Client: The site on this Bradyrhizobium DUF3658 domain-containing protein mixes oily side chains with charges of both signs. How does an antibody cover such a surface without stranding those charges away from water?

The target is: MLSILDGIMFPMHSLLTVGGKMSPELVDQTILASCKPQFLKVIRIIGDVDRVMNGTKVDFIADRIKALVKAGRLEAAGNLNRWEASEIRLTGK

The starting Fv is: VH: QVQLKQSGPGLVAPSQSLSITCTVSGFSFQLHDFSWVRQPPGKGLEWLGVIKVDGSTSYNSALKSRLTISKDNSKSQVFLKMNSLQSEDTARYYCASLNVTRLDISYWGQGTSVTVSA VL: DVLMTQSPLSLPVSLGDQASISCRSSQSLLDEKGDNLLEWYLQKPGQSPKLLIYKGSERASGVPNRFSGSGSGTDFTLKISRVEAEDLGVYYCFQNYYGPYTFGGGTKLEIK

Consultant: We can compare changes for clues. Every structure here is a model, and every binding effect is computed from it rather than measured. Numbering runs sequentially along each chain, with VH and VL marking the binder's.

Client: Round one is VH D54F with R102Q. Does it bind more poorly than the start, as my colleague thinks?

Consultant: Yes, predicted binding is poorer. Neither design settles into a reliable pose, so contacts cannot explain the cost of removing these two charges. The start remains our working design.

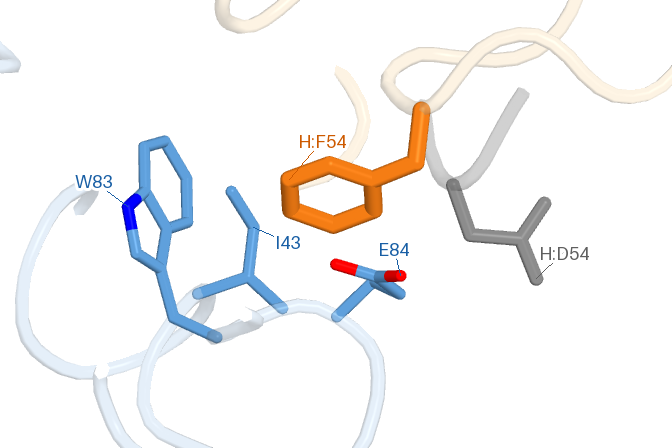
VH D54F near target Ile43, Trp83 and Glu84, with the old side chain gray, the new one orange and target residues blue. Only one of the repeated predictions is pictured each time, with dashes for its possible hydrogen bonds; the text counts only contacts that most of the models share.

Client: Does it bind better with VH V100L?

Consultant: No, it is predicted to bind worse. Leucine adds a carbon in CDR-H3, but without a dependable pose the reason is unclear.

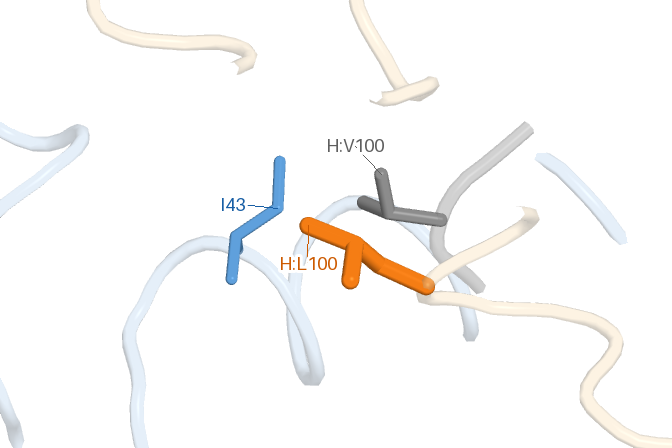
VH V100L beside target Ile43.

Client: Is VH L31F with T101F enhancing, neutral or detrimental?

Consultant: Detrimental to modelled affinity. New aromatic rings in CDR-H1 and CDR-H3 leave the binder's placement uncertain, and neither is kept.

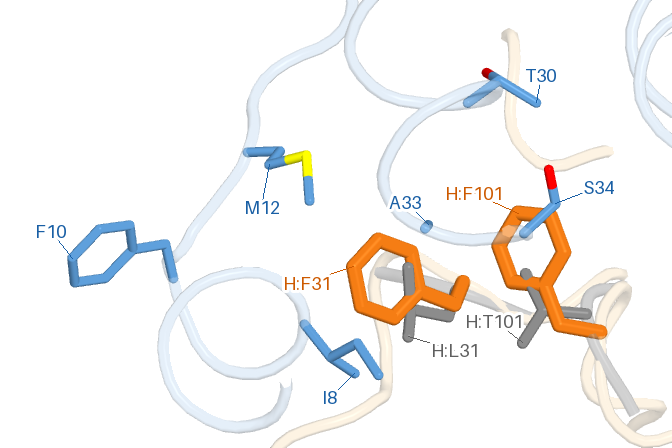
VH L31F and T101F near target Ile8, Phe10 and Met12, with the old binder laid onto the new pose.

Client: Does VH R102M bring stronger binding?

Consultant: No, computed binding roughly matches the working design's. Trading a positive charge for a flexible nonpolar chain yields no convincing pose, and VH Arg102 stays.

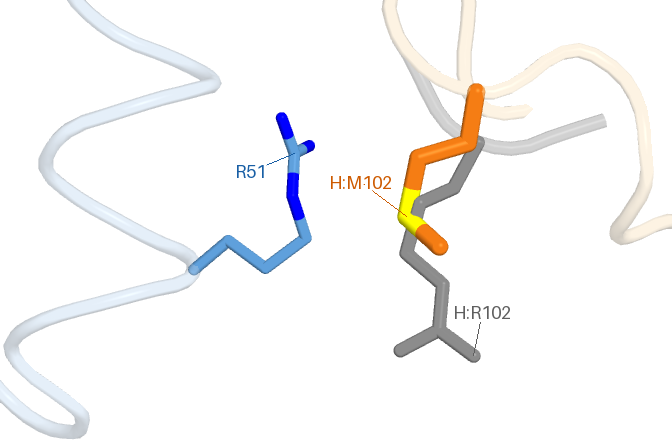
VH R102M beside target Arg51.

Client: Does VH V53F bind more tightly or more loosely?

Consultant: More tightly, by prediction, and it becomes the working design. A credible pose emerges, with VH Phe53 in CDR-H2 resting against target Ile43 and Glu84. The larger ring plausibly reaches nonpolar surface that valine cannot, including the carbon stem of the glutamate.

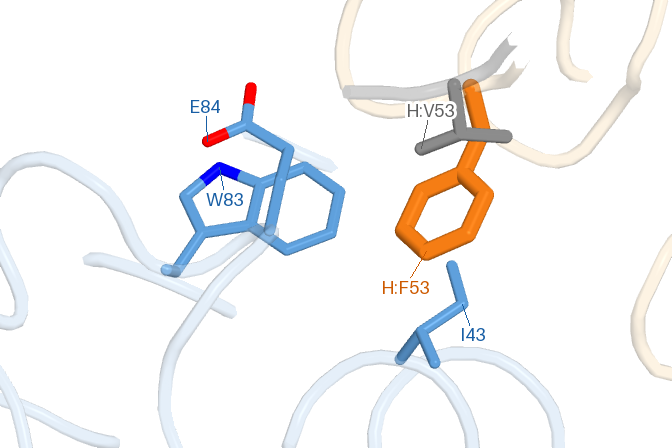
VH V53F among target Ile43, Trp83 and Glu84.

Client: Can you tell me whether VH L31K with D54H improves or worsens binding?

Consultant: It greatly worsens predicted binding. In the working design, VH Leu31 nestles against target Ile43, Asp50 and Val58, while VH Asp54 touches target Glu84 and has a backbone hydrogen bond with target Arg82. Replacing both unsettles the pose, though their shares of the loss cannot be separated.

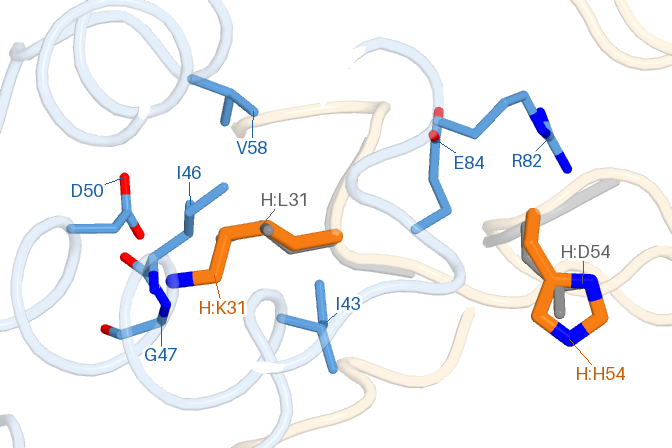
VH L31K and D54H overlaid on the earlier pose, near target Ile43, Asp50, Val58, Arg82 and Glu84.

Client: My colleague expects VH L31D with T101S to bind more poorly. Is that so?

Consultant: Yes, far more poorly in the model, with no trustworthy pose. Aspartate would put a negative charge beside target Asp50, and serine lacks the methyl of VH Thr101, which lies against target Ile43 and Gly47. Either could hurt.

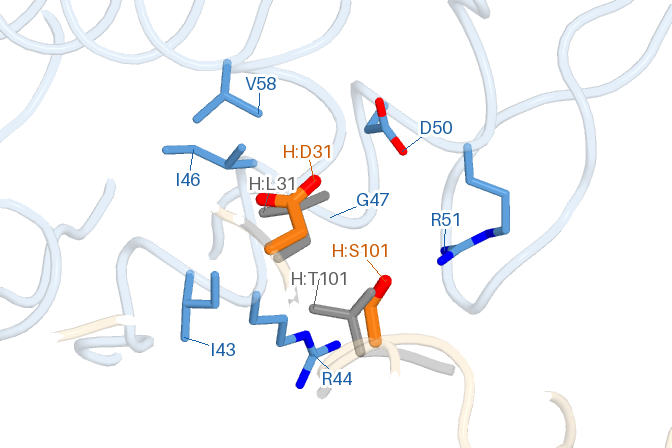
VH L31D and T101S overlaid on the earlier pose, near target Ile43, Gly47 and Asp50.

Client: Is binding better with VH L31F alone?

Consultant: No, it is predicted to be much worse, and the pose becomes uncertain. Hydrophobicity alone seems insufficient: the space between target Ile43, Asp50 and Val58 probably fits branched leucine better than a broad, rigid ring.

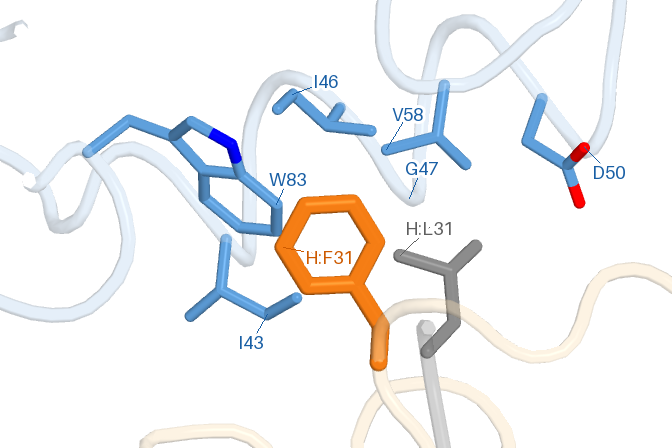
VH L31F overlaid on the earlier pose, near target Ile43, Ile46, Asp50 and Val58.

Client: How would you classify VH L31P with F53Q?

Consultant: Strongly detrimental to computed affinity, leaving no settled pose. Both original residues touch target Ile43. Proline constrains the backbone and glutamine replaces a ring with a polar amide, so the pair may strip the cover from that patch.

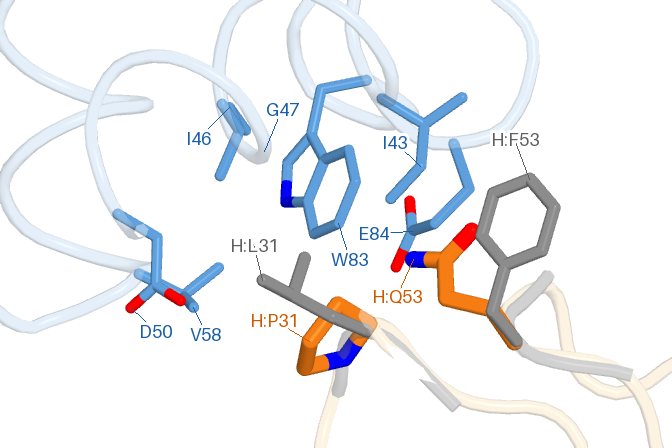
VH L31P and F53Q overlaid on the earlier pose, near target Ile43, Val58, Trp83 and Glu84.

Client: Does VH D54K strengthen binding?

Consultant: No, predicted binding weakens sharply. Lysine might seem a natural partner for target Glu84, yet the pose that holds VH Asp54 by target Arg82 and Glu84 is no longer dependable. The contacts do not reveal why.

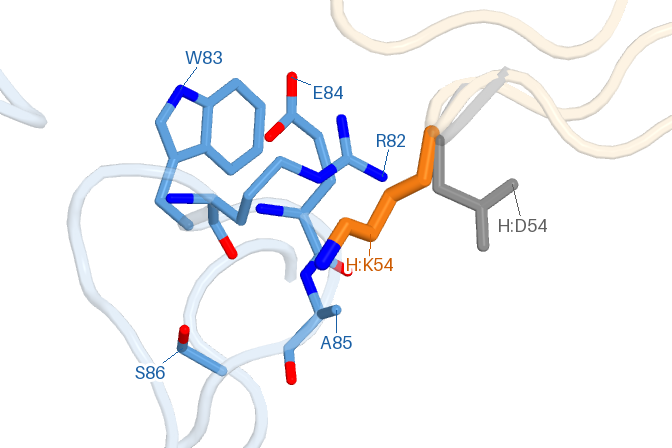
VH D54K overlaid on the earlier pose, near target Arg82, Trp83 and Glu84.

Client: Is binding tighter or looser with VH S28N and L31T?

Consultant: Far looser, as modelled, with no clear placement. Beforehand, VH Ser28 hydrogen-bonds to target Asp50, which VH Leu31 also touches. Threonine may be too short and polar to replace leucine, but this round isolates neither change.

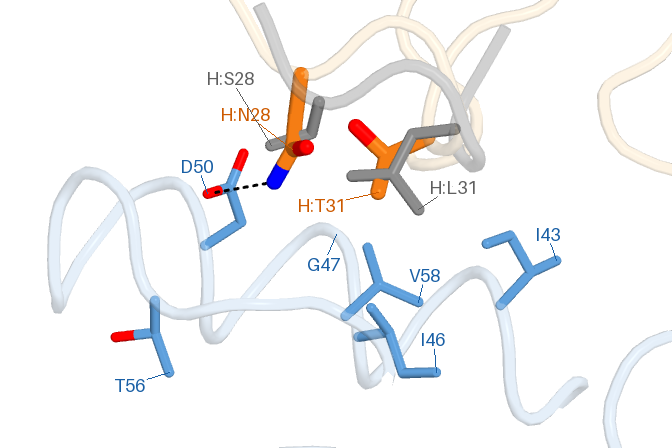
VH S28N and L31T near target Ile43, Asp50, Thr56 and Val58.

Client: Does VH L31Q improve or worsen things?

Consultant: It severely worsens expected binding, and the pose is again unreliable. Glutamine has the reach, but its amide is presumably a poor partner for target Ile43 and Val58. The working design still carries only VH V53F.

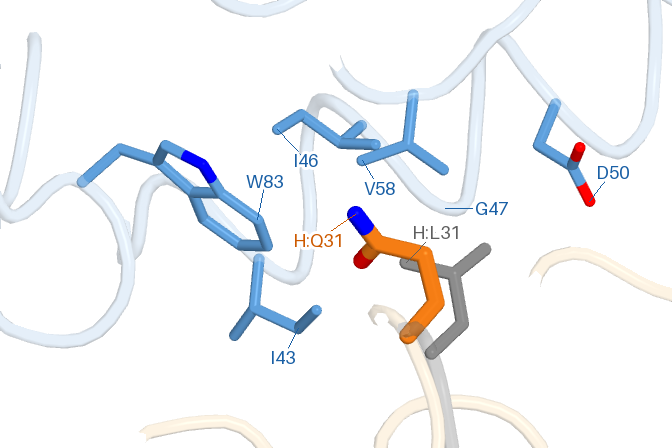
VH L31Q overlaid on the earlier pose, near target Ile43, Ile46, Asp50 and Val58.

Client: My colleague thinks VH S28N alone binds more poorly. Do you agree?

Consultant: No, it is predicted to bind more strongly, and it is kept. Like serine, VH Asn28 hydrogen-bonds to target Asp50, but it also bonds to the backbone of target Thr56 and leans on Val58. The longer amide apparently bridges helix and loop. This points to VH L31T as the liability in the earlier pair.

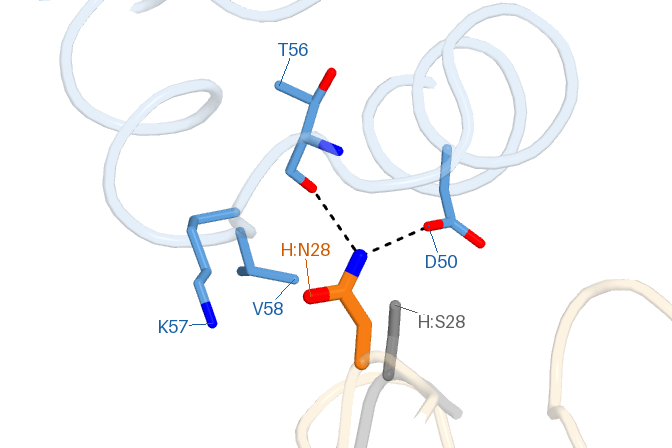
VH S28N near target Asp50, Thr56, Lys57 and Val58.

Client: Does this new working design bind better with VH D54K?

Consultant: No, predicted binding is again far worse. VH Asp54 sits against target Glu84, whereas the lysine variant finds no reliable pose. A nearby opposite charge is evidently not enough to justify a change.

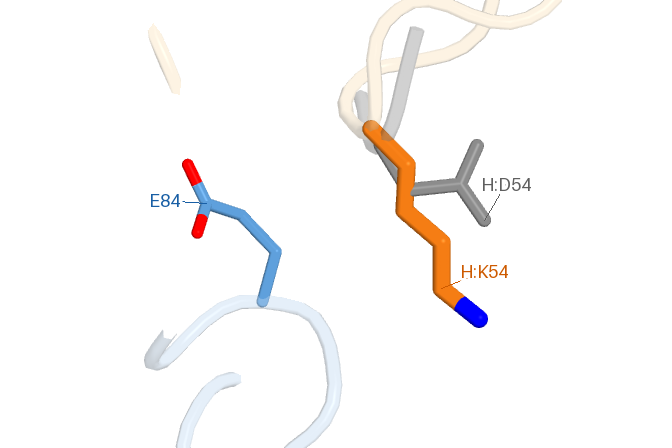
VH D54K beside target Glu84.

Client: Is VH R102Q with I105K enhancing, neutral or detrimental?

Consultant: Enhancing, by prediction, and both carry forward. VH Gln102 lies against target Arg51 as arginine did, and VH Thr101 gains a backbone hydrogen bond with that same residue. VH position 105 has no lasting target contact before or after. Less repulsion between positive charges is conceivable, but VH R102M gave no gain in the starting design, and neither change can claim the credit alone.

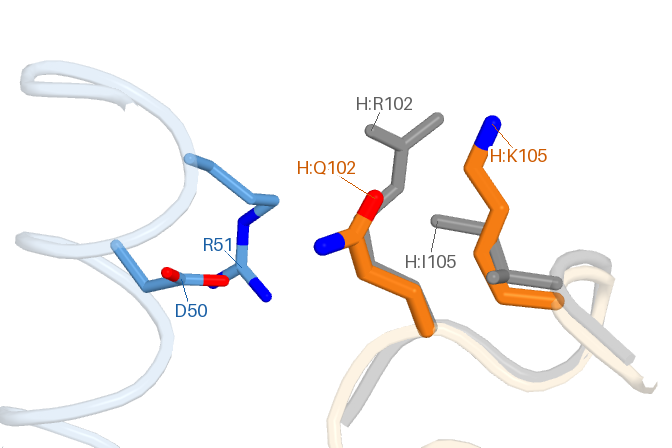
VH R102Q and I105K, shown with target Asp50 and Arg51.

Client: Does VH N28S bring about stronger binding?

Consultant: No, modelled binding weakens, so asparagine stays. Serine retains the hydrogen bond to target Asp50 but loses Thr56 and Val58. VH Leu31 also parts from target Ile46, and VH Phe53 from target Trp83, suggesting that asparagine helps seat the wider interface.

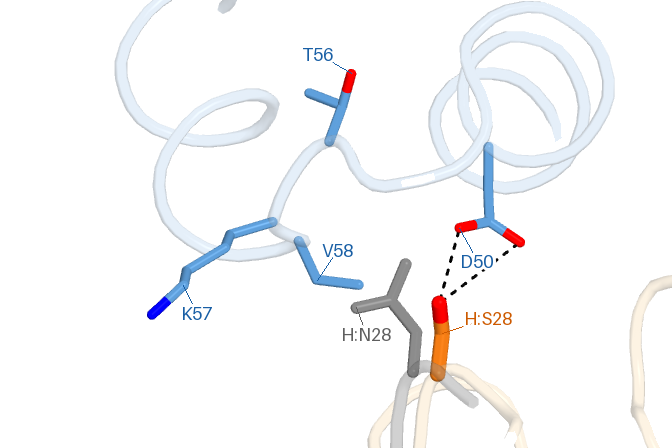
VH N28S near target Asp50, Thr56, Lys57 and Val58.

Client: Does VH H32Y with L98K bind more tightly or more loosely?

Consultant: More tightly in the prediction, and both are kept. Neither position steadily touches the target, before or after. VH Asn28 gains packing against target Asp50, while VH Thr101 loses its contact with target Gly47 and its backbone hydrogen bond with Arg51. The loops may be shifting, but these contacts do not explain the gain.

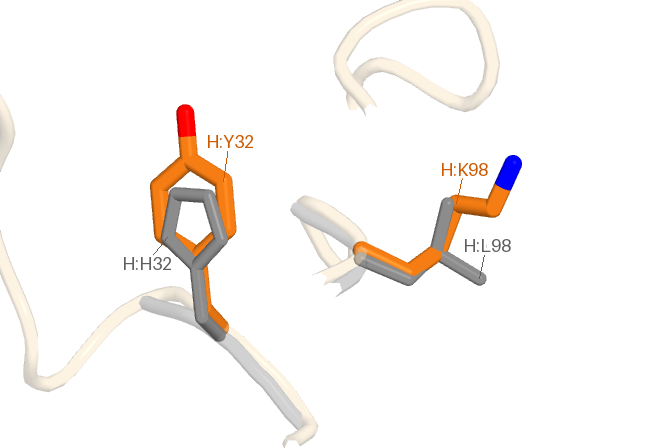
VH H32Y and L98K, with no target residue close enough to be drawn.

Client: Which design is best overall?

Consultant: The one carrying VH S28N, H32Y, V53F, L98K, R102Q and I105K, with VL unchanged. It has a confidently modelled interface and is predicted to bind far better than the start.

Its sequence is: VH: QVQLKQSGPGLVAPSQSLSITCTVSGFNFQLYDFSWVRQPPGKGLEWLGVIKFDGSTSYNSALKSRLTISKDNSKSQVFLKMNSLQSEDTARYYCASKNVTQLDKSYWGQGTSVTVSA VL: DVLMTQSPLSLPVSLGDQASISCRSSQSLLDEKGDNLLEWYLQKPGQSPKLLIYKGSERASGVPNRFSGSGSGTDFTLKISRVEAEDLGVYYCFQNYYGPYTFGGGTKLEIK

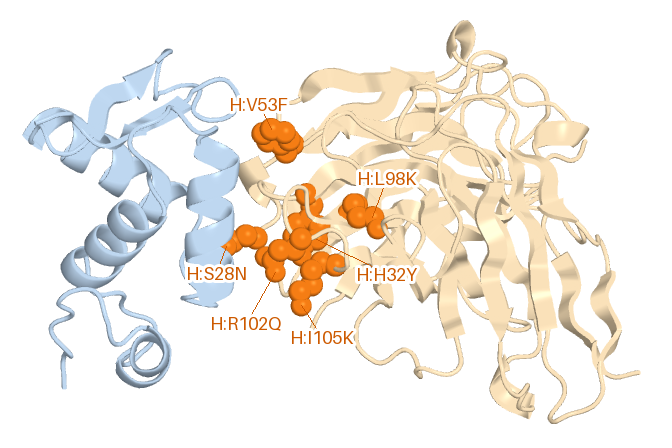
The whole final complex, with the target pale blue, the binder pale orange and side chains that differ from the start as orange spheres.

Client: So what does this target want from a binder?

Consultant: The predictions favor closely fitted nonpolar side chains bordered by neutral amides, all on VH. Leu31 meets target Ile46, Asp50 and Val58, aromatic Phe53 covers target Ile43, Trp83 and Glu84, and the compact VH Val100 and Thr101 also rest on Ile43. Among the amides, VH Asn28 hydrogen-bonds to target Asp50 and the Thr56 backbone, VH Gln30 bonds to target Asp59, and VH Gln102 lies against target Arg51.

They also favor keeping VH Asp54 beside target Glu84, while VH Tyr32, Lys98, Gln102 and Lys105 have support only in their pairs. They argue against lysine at VH 54, shortening VH Asn28 to serine, and replacing VH Leu31 with a charged, polar or aromatic side chain.